# Antibody Fv variants against a Desulfovibrio MmcQ/YjbR family protein

The target is an MmcQ/YjbR family DNA-binding protein from Desulfovibrio.

Target sequence: MPARGAILAYVREKFGTEPEYPWARYPHYAVLRHQQGRKWYALIMDVPPDRLGLAGDGPVEIINLKSDGALDLLISGTPGILPAYHMDKRHWVSILLDGGITPEELFALIDASHALTGGRAGGPRRHRMPLAK

Starting Fv, numbered sequentially along each chain: VH: QVQLQQSGPRLVRPSQTLSLTCAISGDSVSKSFVIWNWIRQSPSRGLEWLGYTILPLGWLNDYAVSVKSRITVNPDTSRNQFTLQLNSVTPEDTALYYCARFDDAEVEEYWGQGTLVTVSS VL: QSALTQPASVSGSPGQSITISCTGTSSNIGANDRVSWYQQHPDKAPKVLLYYVNVLGSGVSSRFSGSKSGNTASLTISGLQAEDQADYHCSSLDTSRRTVFGGGTKLTVL

This is the structural model for those sequences.
């Protein structure tokens, strides 16, 4: 299973994304957003397993990804892919990082989420600004 | 389509509590990571952010330093609204009050219509 | 007084380009790219024009553009039209993650 570190390395290399941690009370919630357009394409969270209907006593990690109708088909009967936790269930899904998904499958879903939320390739030159810290 | 409809009194006496309500249609106040704000506007101070409520996991609030000791912003999930309570008002609290929905994930904003509140004896 | 400084007024003729400045500090404009611009017509709520320095709001004309250098953000309106006559406000997120606004700029189209 891909660890959080592997996901962050992937999105940094492919999309130039640096994670943001906007809530001090939730220091491990990582927002992944586009450099242009600034929409979120992923949110990594560590959550109590009982909030997901799971057994266990340590926090579990999920990644929330934007979905369309094709992604909704993955939820039905697929272990480790759940209706969105705290995100809009009509448009997002939650994926357990230790739920059996392969790195190749997860990165494909991340790429799809990035595409669904993305603006246009070929935007104005040099319109990017430093990300907030 | 998301709409924000404000209600509340237009005249409040000094030392009283100003209470305003923002009713939401086309969305839920319980939508996580959406910022539910109160902002006011006066000729002397222009636009002034007052505070917000947001639901990442449990409800969180933050408030402008200038009003932090007197302000509360609360969600009301049963009525799909959120409220402003500003205690111990003075004439300097006279302003046009707005509620606003900031969705950082979708890069969207919606503002209410505004409520002009006068604080005078 | 406002945390961000804008000129009180600017004016231009139809077809011209105008620029409105918004100057803050290293603790707000200079600290991050969370800069927004708003247009406000009389008796109306503010309407967002730009997010994040230069991201157009939904349905907003590409005649509006934004930039930032150091502690100063700028809104540029090209091809000025009579309907652009309004008040314009900037906002920024400070290092405590609170929103601060400029004092507003009245644009007159002559």
């Amino acid at each position: 299973m891909p660890a959080r570190g592997a996901i962050l390395a992937y999105v940094r290399e492919k999309f130039g994304t640096e994670p943001e941690y906007p809530w001090a009370r939730y220091p491990h919630y990582a927002v992944l957003r586009h450099q242009q357009g600034r929409k979120w394409y992923a949110l990594i969270m560590d959550v109590p397993p009982d909030r997901l209907g799971l057994a266990g006593d340590g926090p579990v990690e999920i990644i929330n990804l934007k979905s369309d109708g094709a992604l909704d088909l993955l939820i039905s009967g697929t272990p480790g892919i759940l209706p969105a936790y705290h995100m809009d269930k009509r448009h997002w899904v939650s994926i357990l990082l230790d739920g059996g998904i392969t790195p190749e499958e997860l990165f494909a879903l991340i790429d799809a989420s990035h595409a669904l939320t993305g603006g246009r390739a070929g935007g104005p030159r040099r319109h990017r600004m430093p990300l907030a810290k | 389509q998301v709409q924000l409809q404000q209600s509340g009194p237009r005249l409040v006496r000094p030392s009283q509590t100003l209470s305003l309500t923002c009713a939401i249609s086309g969305d839920s106040v319980s939508k996580s990571f959406v910022i539910w704000n109160w902002i006011r506007q006066s000729p002397s101070r222009g636009l002034e952010w007052l505070g917000y409520t947001i639901l990442p996991l449990g409800w969180l609030n933050d408030y402008a330093v200038s009003v932090k000791s007197r302000i509360t912003v609360n969600p009301d999930t049963s009525r799909n609204q959120f409220t402003l309570q500003l205690n111990s008002v003075t004439p300097e609290d006279t302003a046009l009050y707005y509620c606003a929905r900031f969705d950082d994930a979708e890069v969207e904003e919606y503002w209410g219509q505004g409520t002009l509140v006068t604080v005078s004896s | 007084q406002s945390a961000l400084t804008q000129p009180a007024s600017v004016s231009g003729s139809p077809g011209q380009s105008i620029t409105i400045s918004c100057t803050g500090t290293s603790s707000n404009i200079g600290a991050n790219d969370r800069v927004s611009w708003y247009q406000q017509h009389p008796d109306k709520a503010p309407k967002v024009l730009l997010y994040y320095v230069n991201v157009l709001g939904s349905g907003v004309s590409s005649r509006f553009s934004g930039s930032k250098s150091g502690n100063t953000a700028s809104l540029t309106i090209s091809g000025l039209q009579a309907e652009d006559q309004a008040d314009y406000h900037c906002s920024s997120l400070d290092t405590s993650r609170r929103t601060v606004f400029g004092g507003g700029t009245k644009l007159t189209v002559l």

All structures and binding outcomes described here come from computation, not from measurement.

## Mutant 1: heavy S32A

Heavy S32, in CDR-H1, rests against target H86 and hydrogen-bonds to both its side chain and its backbone. S32A removes the serine hydroxyl.

Predicted binding is essentially unchanged, so the starting design remains the incumbent, the best design so far. The alanine still touches target H86 and forms a hydrogen bond with it between backbones, which suggests that the hydroxyl is dispensable.

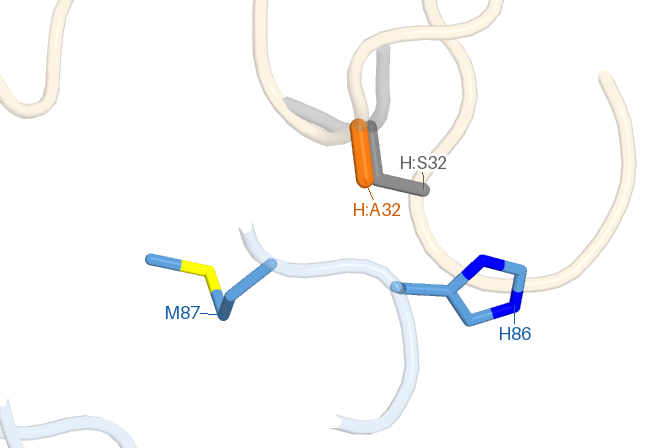
Heavy S32A, with the old side chain in gray, the new one in orange, and target H86 and M87 in blue. Only one of the repeated predictions is pictured each time, with dashes for its possible hydrogen bonds; the text counts only contacts that most of the models share.

## Mutant 2: heavy L57P

In CDR-H2, heavy L57 lies against the target loop residues Y26, Y85 and H86. L57P exchanges its branched side chain for a compact ring.

The result is a predicted gain, and this mutant becomes the incumbent. Proline keeps the contacts with target Y26 and H86 and trades Y85 for Y29. A shorter residue may fit better beside the two tyrosines it now touches.

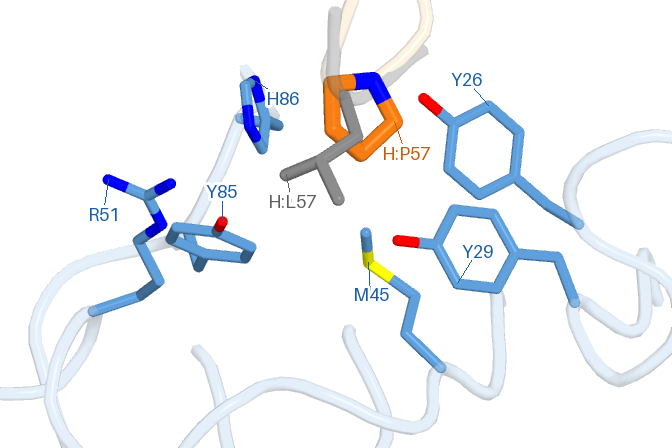
Heavy L57P among target Y26, Y29, Y85 and H86.

## Mutant 3: heavy P56I

The neighboring heavy P56 touches only target Y26 in the incumbent. P56I introduces a larger hydrophobic side chain and frees the backbone from the proline ring.

A large predicted loss follows, and the mutation is set aside. Isoleucine reaches target W23, Y26 and Y29, but the Fv shifts on the target. The added contacts do not explain the loss; possibly this version of the loop accommodates isoleucine only at the expense of the overall fit.

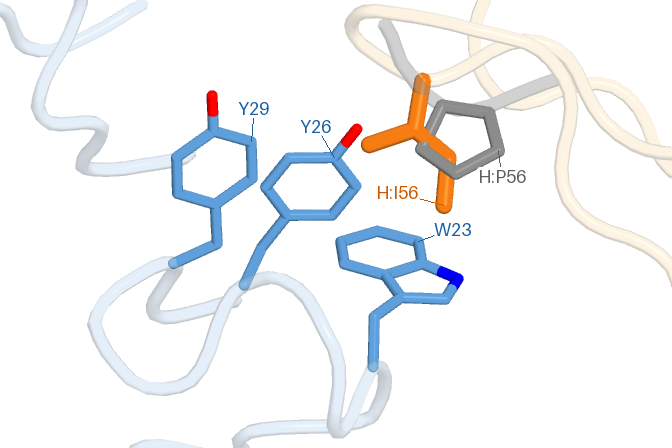
Heavy P56I beside target W23, Y26 and Y29.

## Mutant 4: heavy G58E

Heavy G58, also in CDR-H2, only grazes target Y26. G58E adds an acidic side chain where there was none.

This mutation brings a predicted gain and joins heavy L57P in the incumbent. The glutamate forms a salt bridge with R51, in a target helix, and its backbone hydrogen-bonds to target Y26. Elsewhere, heavy E106 acquires a salt bridge with target K39. Better charge pairing is a plausible cause, and replacing a flexible glycine may also steady the loop.

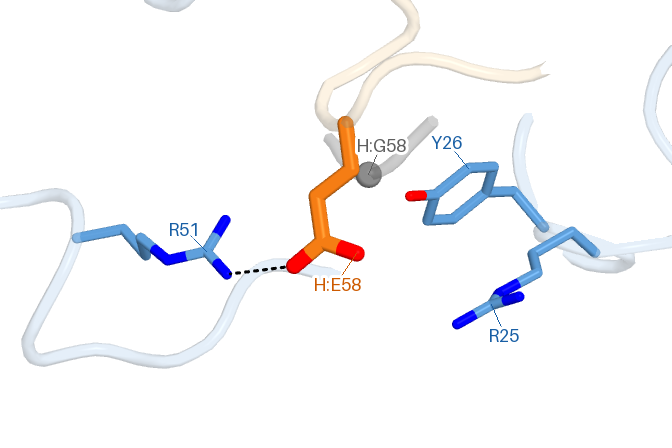
Heavy G58E with target R25, Y26 and R51.

## Mutant 5: heavy P56I

With heavy E58 in place, heavy P56 contacts target W23 and makes a backbone hydrogen bond to target Y26. P56I is now made in this background.

The outcome is a predicted gain, and the incumbent becomes heavy P56I/L57P/G58E. Isoleucine lies against target W23, Y26 and Y29, and its backbone bonds to target H86. Meanwhile, heavy P57 leaves target H86, and heavy E58 gives up its bonds to target Y26 and R51.

The isoleucine meets the same aromatic residues as in mutant 3, and the two sequences differ only at heavy position 58. Its value therefore depends on that neighbor, perhaps because glutamate favors a loop shape that makes room for it.

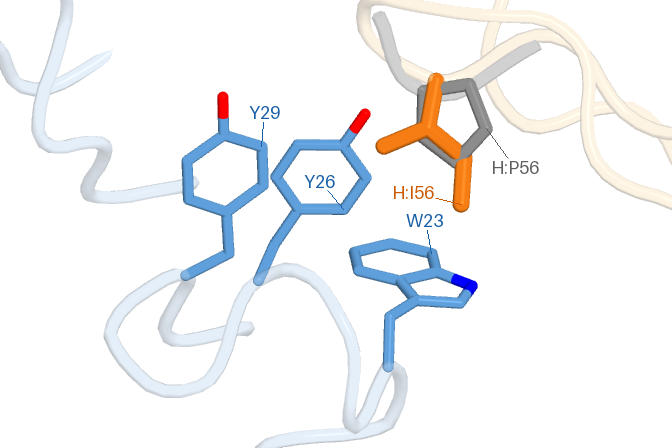
Heavy P56I with target W23, Y26 and Y29.

## Mutant 6: heavy P57D

Heavy P57 now sits against target Y26 and Y29. P57D substitutes a short, negatively charged side chain.

Neither a gain nor a loss is predicted, and proline stays. Aspartate retains both tyrosine contacts, hydrogen-bonds to target Y29 and H86, and forms a salt bridge with target R51. The cost of stripping water from a carboxylate, or of loosening the backbone, may offset these new bonds.

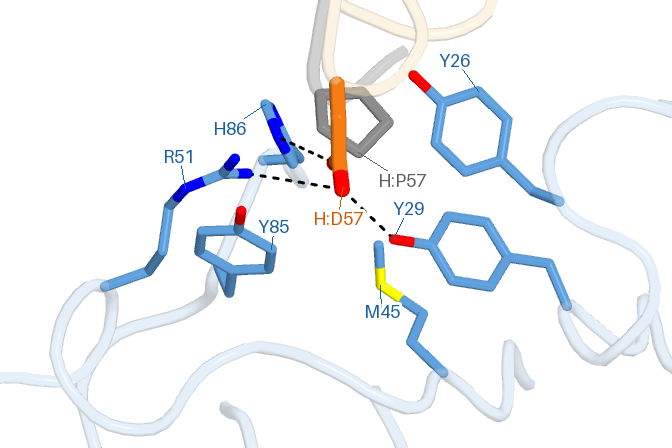
Heavy P57D near target Y26, Y29, R51 and H86.

## Mutant 7: heavy D104K

Heavy D104, in CDR-H3, forms a salt bridge with R33 on a target strand, and both touches and hydrogen-bonds to target W40. D104K reverses its charge.

The mutant shows a predicted loss and is dropped. Lysine stays against target W40 but makes neither polar bond, and light R97 loses its hold on target P22. A positive charge is probably unwelcome so near target R33.

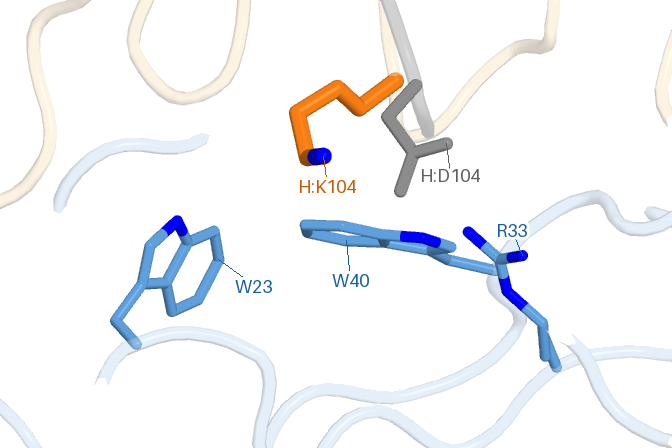
Heavy D104K beside target W23, R33 and W40.

## Mutant 8: heavy D104E

D104E alters the same heavy-chain partner of target R33 and W40, keeping its charge and lengthening it by one methylene group.

The prediction is about level with the incumbent, which retains aspartate. Glutamate contacts target W40 and bonds to it through the backbone, but forms no salt bridge with target R33. That bridge thus appears expendable, and the loss with lysine more likely reflects the reversed charge than one missing bond.

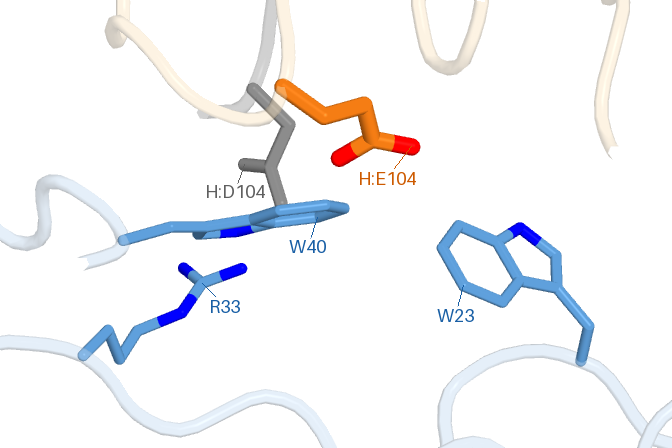
Heavy D104E with target W23, R33 and W40.

## Mutant 9: heavy I56V

Heavy I56 nestles against target W23, Y26 and Y29, with a backbone hydrogen bond to target H86. I56V shortens it by one carbon.

Predicted binding holds steady, and isoleucine is kept. Valine meets the same aromatic residues, its backbone bonds to target Y26 instead, and heavy P57 regains contact with target H86. Either branched hydrophobic side chain seems sufficient in this loop.

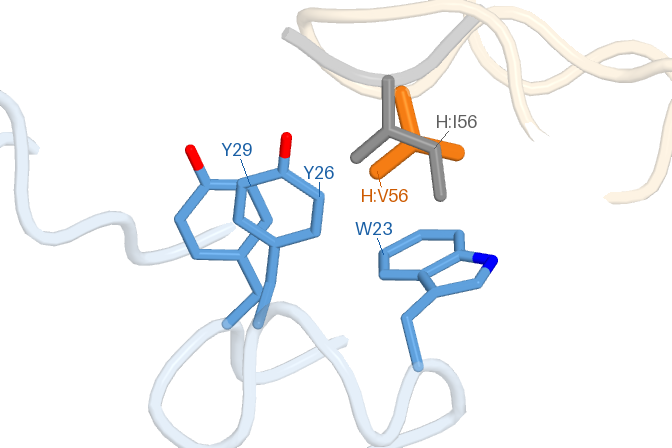
Heavy I56V among target W23, Y26 and Y29.

## Mutant 10: heavy L60F

Further along CDR-H2, heavy L60 leans on target R25. L60F places an aromatic ring at this position.

There is no appreciable predicted change, and the incumbent stands. Phenylalanine likewise touches only target R25. The backbone hydrogen bond of heavy I56 moves from target H86 to Y26, and heavy P57 picks up target H86. Aromatic rings can stack favorably with arginine, but this one apparently offers no more than leucine.

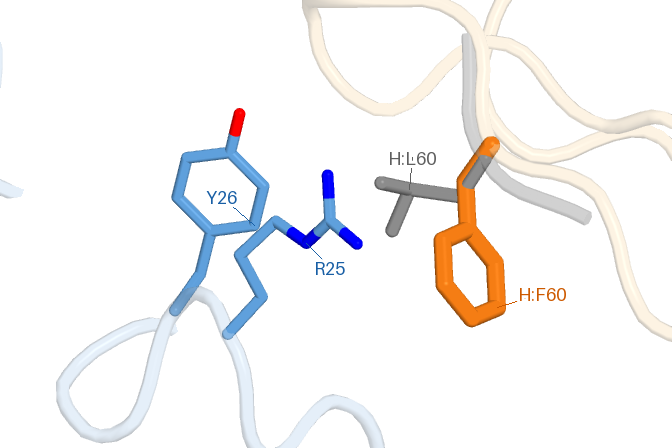
Heavy L60F next to target R25 and Y26.

## Mutant 11: heavy F33A

Heavy F33, in CDR-H1, is surrounded by target W23, W40, L43, H86 and M87. F33A cuts it back to a methyl group.

The truncation causes a predicted loss and is not carried forward. Alanine reaches only target W40, and the Fv repositions. Heavy S32 loses its hydrogen bond to target H86, and heavy I56 leaves target Y26. New contacts from heavy I54, L55 and P57 do not compensate. The phenyl ring probably anchors the Fv by filling a largely hydrophobic pocket.

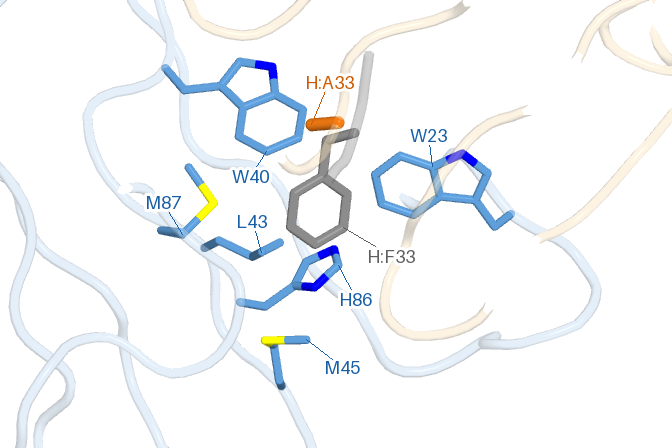
Heavy F33A among target W23, W40, L43, H86 and M87.

## Mutant 12: heavy L60I

L60I replaces heavy L60, whose only partner is target R25, with an isomer that branches closer to the backbone.

The mutation is predicted to be neutral, so leucine remains. Isoleucine makes the same contact with target R25. Together with heavy L60F, this suggests that the position tolerates hydrophobic side chains of different shapes.

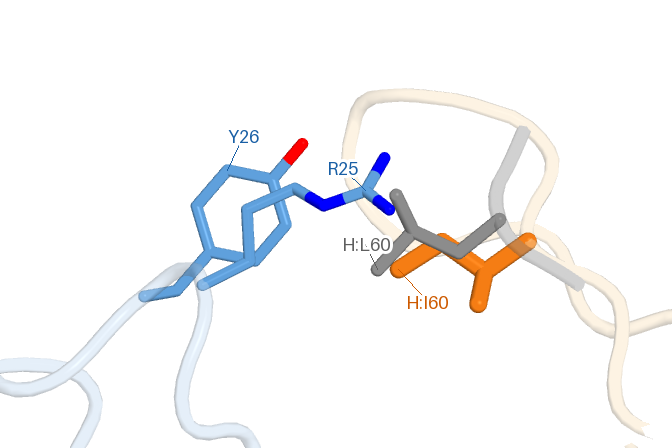
Heavy L60I beside target R25 and Y26.

## Mutant 13: heavy P57F

P57F puts a bulky aromatic side chain where heavy P57 meets target Y26 and Y29.

A predicted loss leaves the incumbent in place. Phenylalanine keeps target Y26, loses Y29 and extends to P48, R51 and Y85. Like the original leucine, it touches target Y85 and misses Y29, whereas proline and aspartate both reach Y29. This pattern suggests that larger side chains are pushed into a less favorable placement.

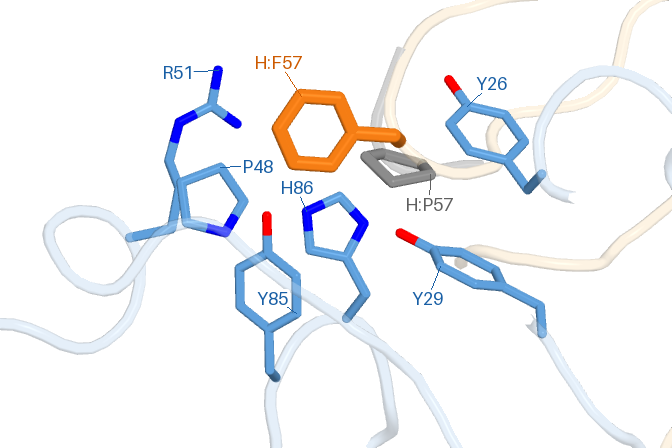
Heavy P57F with target Y26, Y29, P48, R51 and Y85.

## Mutant 14: heavy F33V

F33V replaces the heavy-chain ring that contacts target W23, W40, L43, H86 and M87 with a small, branched hydrophobic group.

The prediction is a loss, and phenylalanine is retained. Valine touches only target W40 and M87. As with alanine, heavy S32 loses its hydrogen bond to target H86 and heavy I56 parts from target Y26, although heavy P57 adds contacts with target Y85 and H86. Hydrophobic character alone seems insufficient without the size to span the pocket.

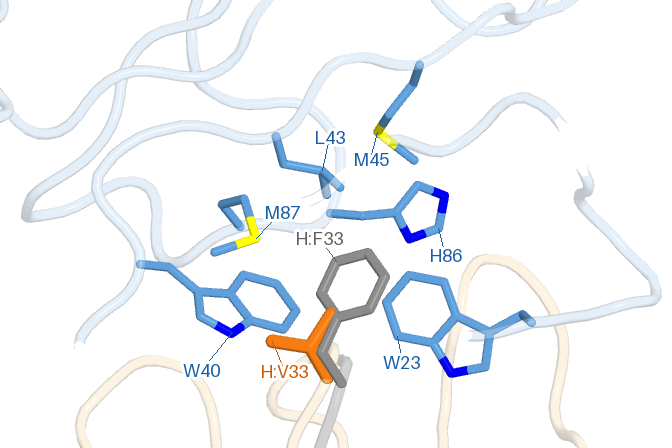
Heavy F33V near target W23, W40, L43, H86 and M87.

## Mutant 15: light R97E

Light R97, in CDR-L3, lies against target P22 and hydrogen-bonds to its backbone. R97E makes this basic residue acidic.

Predicted binding stays about the same, and the incumbent keeps arginine. Glutamate only brushes target P22 and lacks the hydrogen bond, so that interaction probably contributes little.

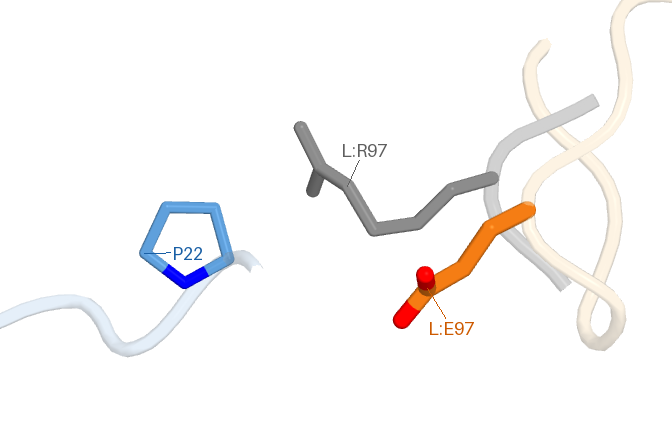
Light R97E beside target P22.

## Final design: heavy P56I/L57P/G58E

Mutant 5 is the best design overall. Its three CDR-H2 mutations together give a large predicted gain over the start, and its interface is modelled with confidence. In the final model, heavy E58 forms a salt bridge with target R25.

Final sequence: VH: QVQLQQSGPRLVRPSQTLSLTCAISGDSVSKSFVIWNWIRQSPSRGLEWLGYTILIPEWLNDYAVSVKSRITVNPDTSRNQFTLQLNSVTPEDTALYYCARFDDAEVEEYWGQGTLVTVSS VL: QSALTQPASVSGSPGQSITISCTGTSSNIGANDRVSWYQQHPDKAPKVLLYYVNVLGSGVSSRFSGSKSGNTASLTISGLQAEDQADYHCSSLDTSRRTVFGGGTKLTVL

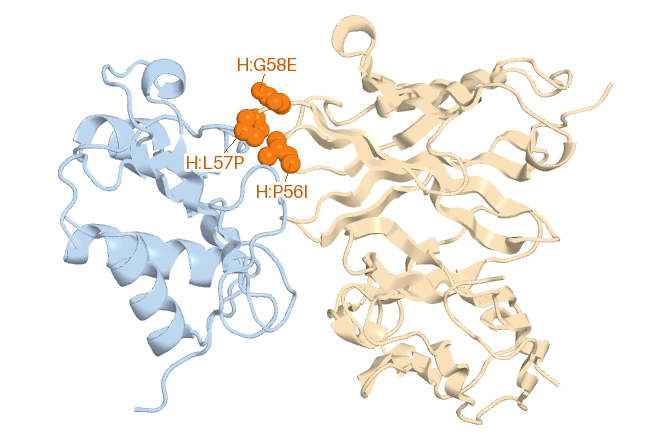
The whole final complex, with the target in pale blue, the Fv in pale orange and the side chains of heavy P56I/L57P/G58E as orange spheres.

## What the predictions favor

The predictions favor a large hydrophobic ring at heavy position 33, spanning target W23, W40, L43, H86 and M87. In CDR-H2, they favor a compact proline or aspartate at heavy 57, against target Y26 and Y29, and glutamate at heavy 58, within reach of target arginines. With that glutamate present, isoleucine or valine at heavy 56 suits the target's aromatic cluster of W23, Y26 and Y29.

In CDR-H3, either acidic residue serves at heavy 104, near target R33 and W40. The final model also pairs heavy A105 with target W40, heavy E106 with target K66, heavy V107 with target R38 and K39, and light Y52 with target R33 and R38, though no mutant tests these positions. Heavy 32, heavy 60 and light 97 tolerate the mutations tried without a predicted gain.

The predictions disfavor a small residue at heavy 33, a bulky one at heavy 57, a positive charge at heavy 104, and isoleucine at heavy 56 while heavy 58 is still glycine.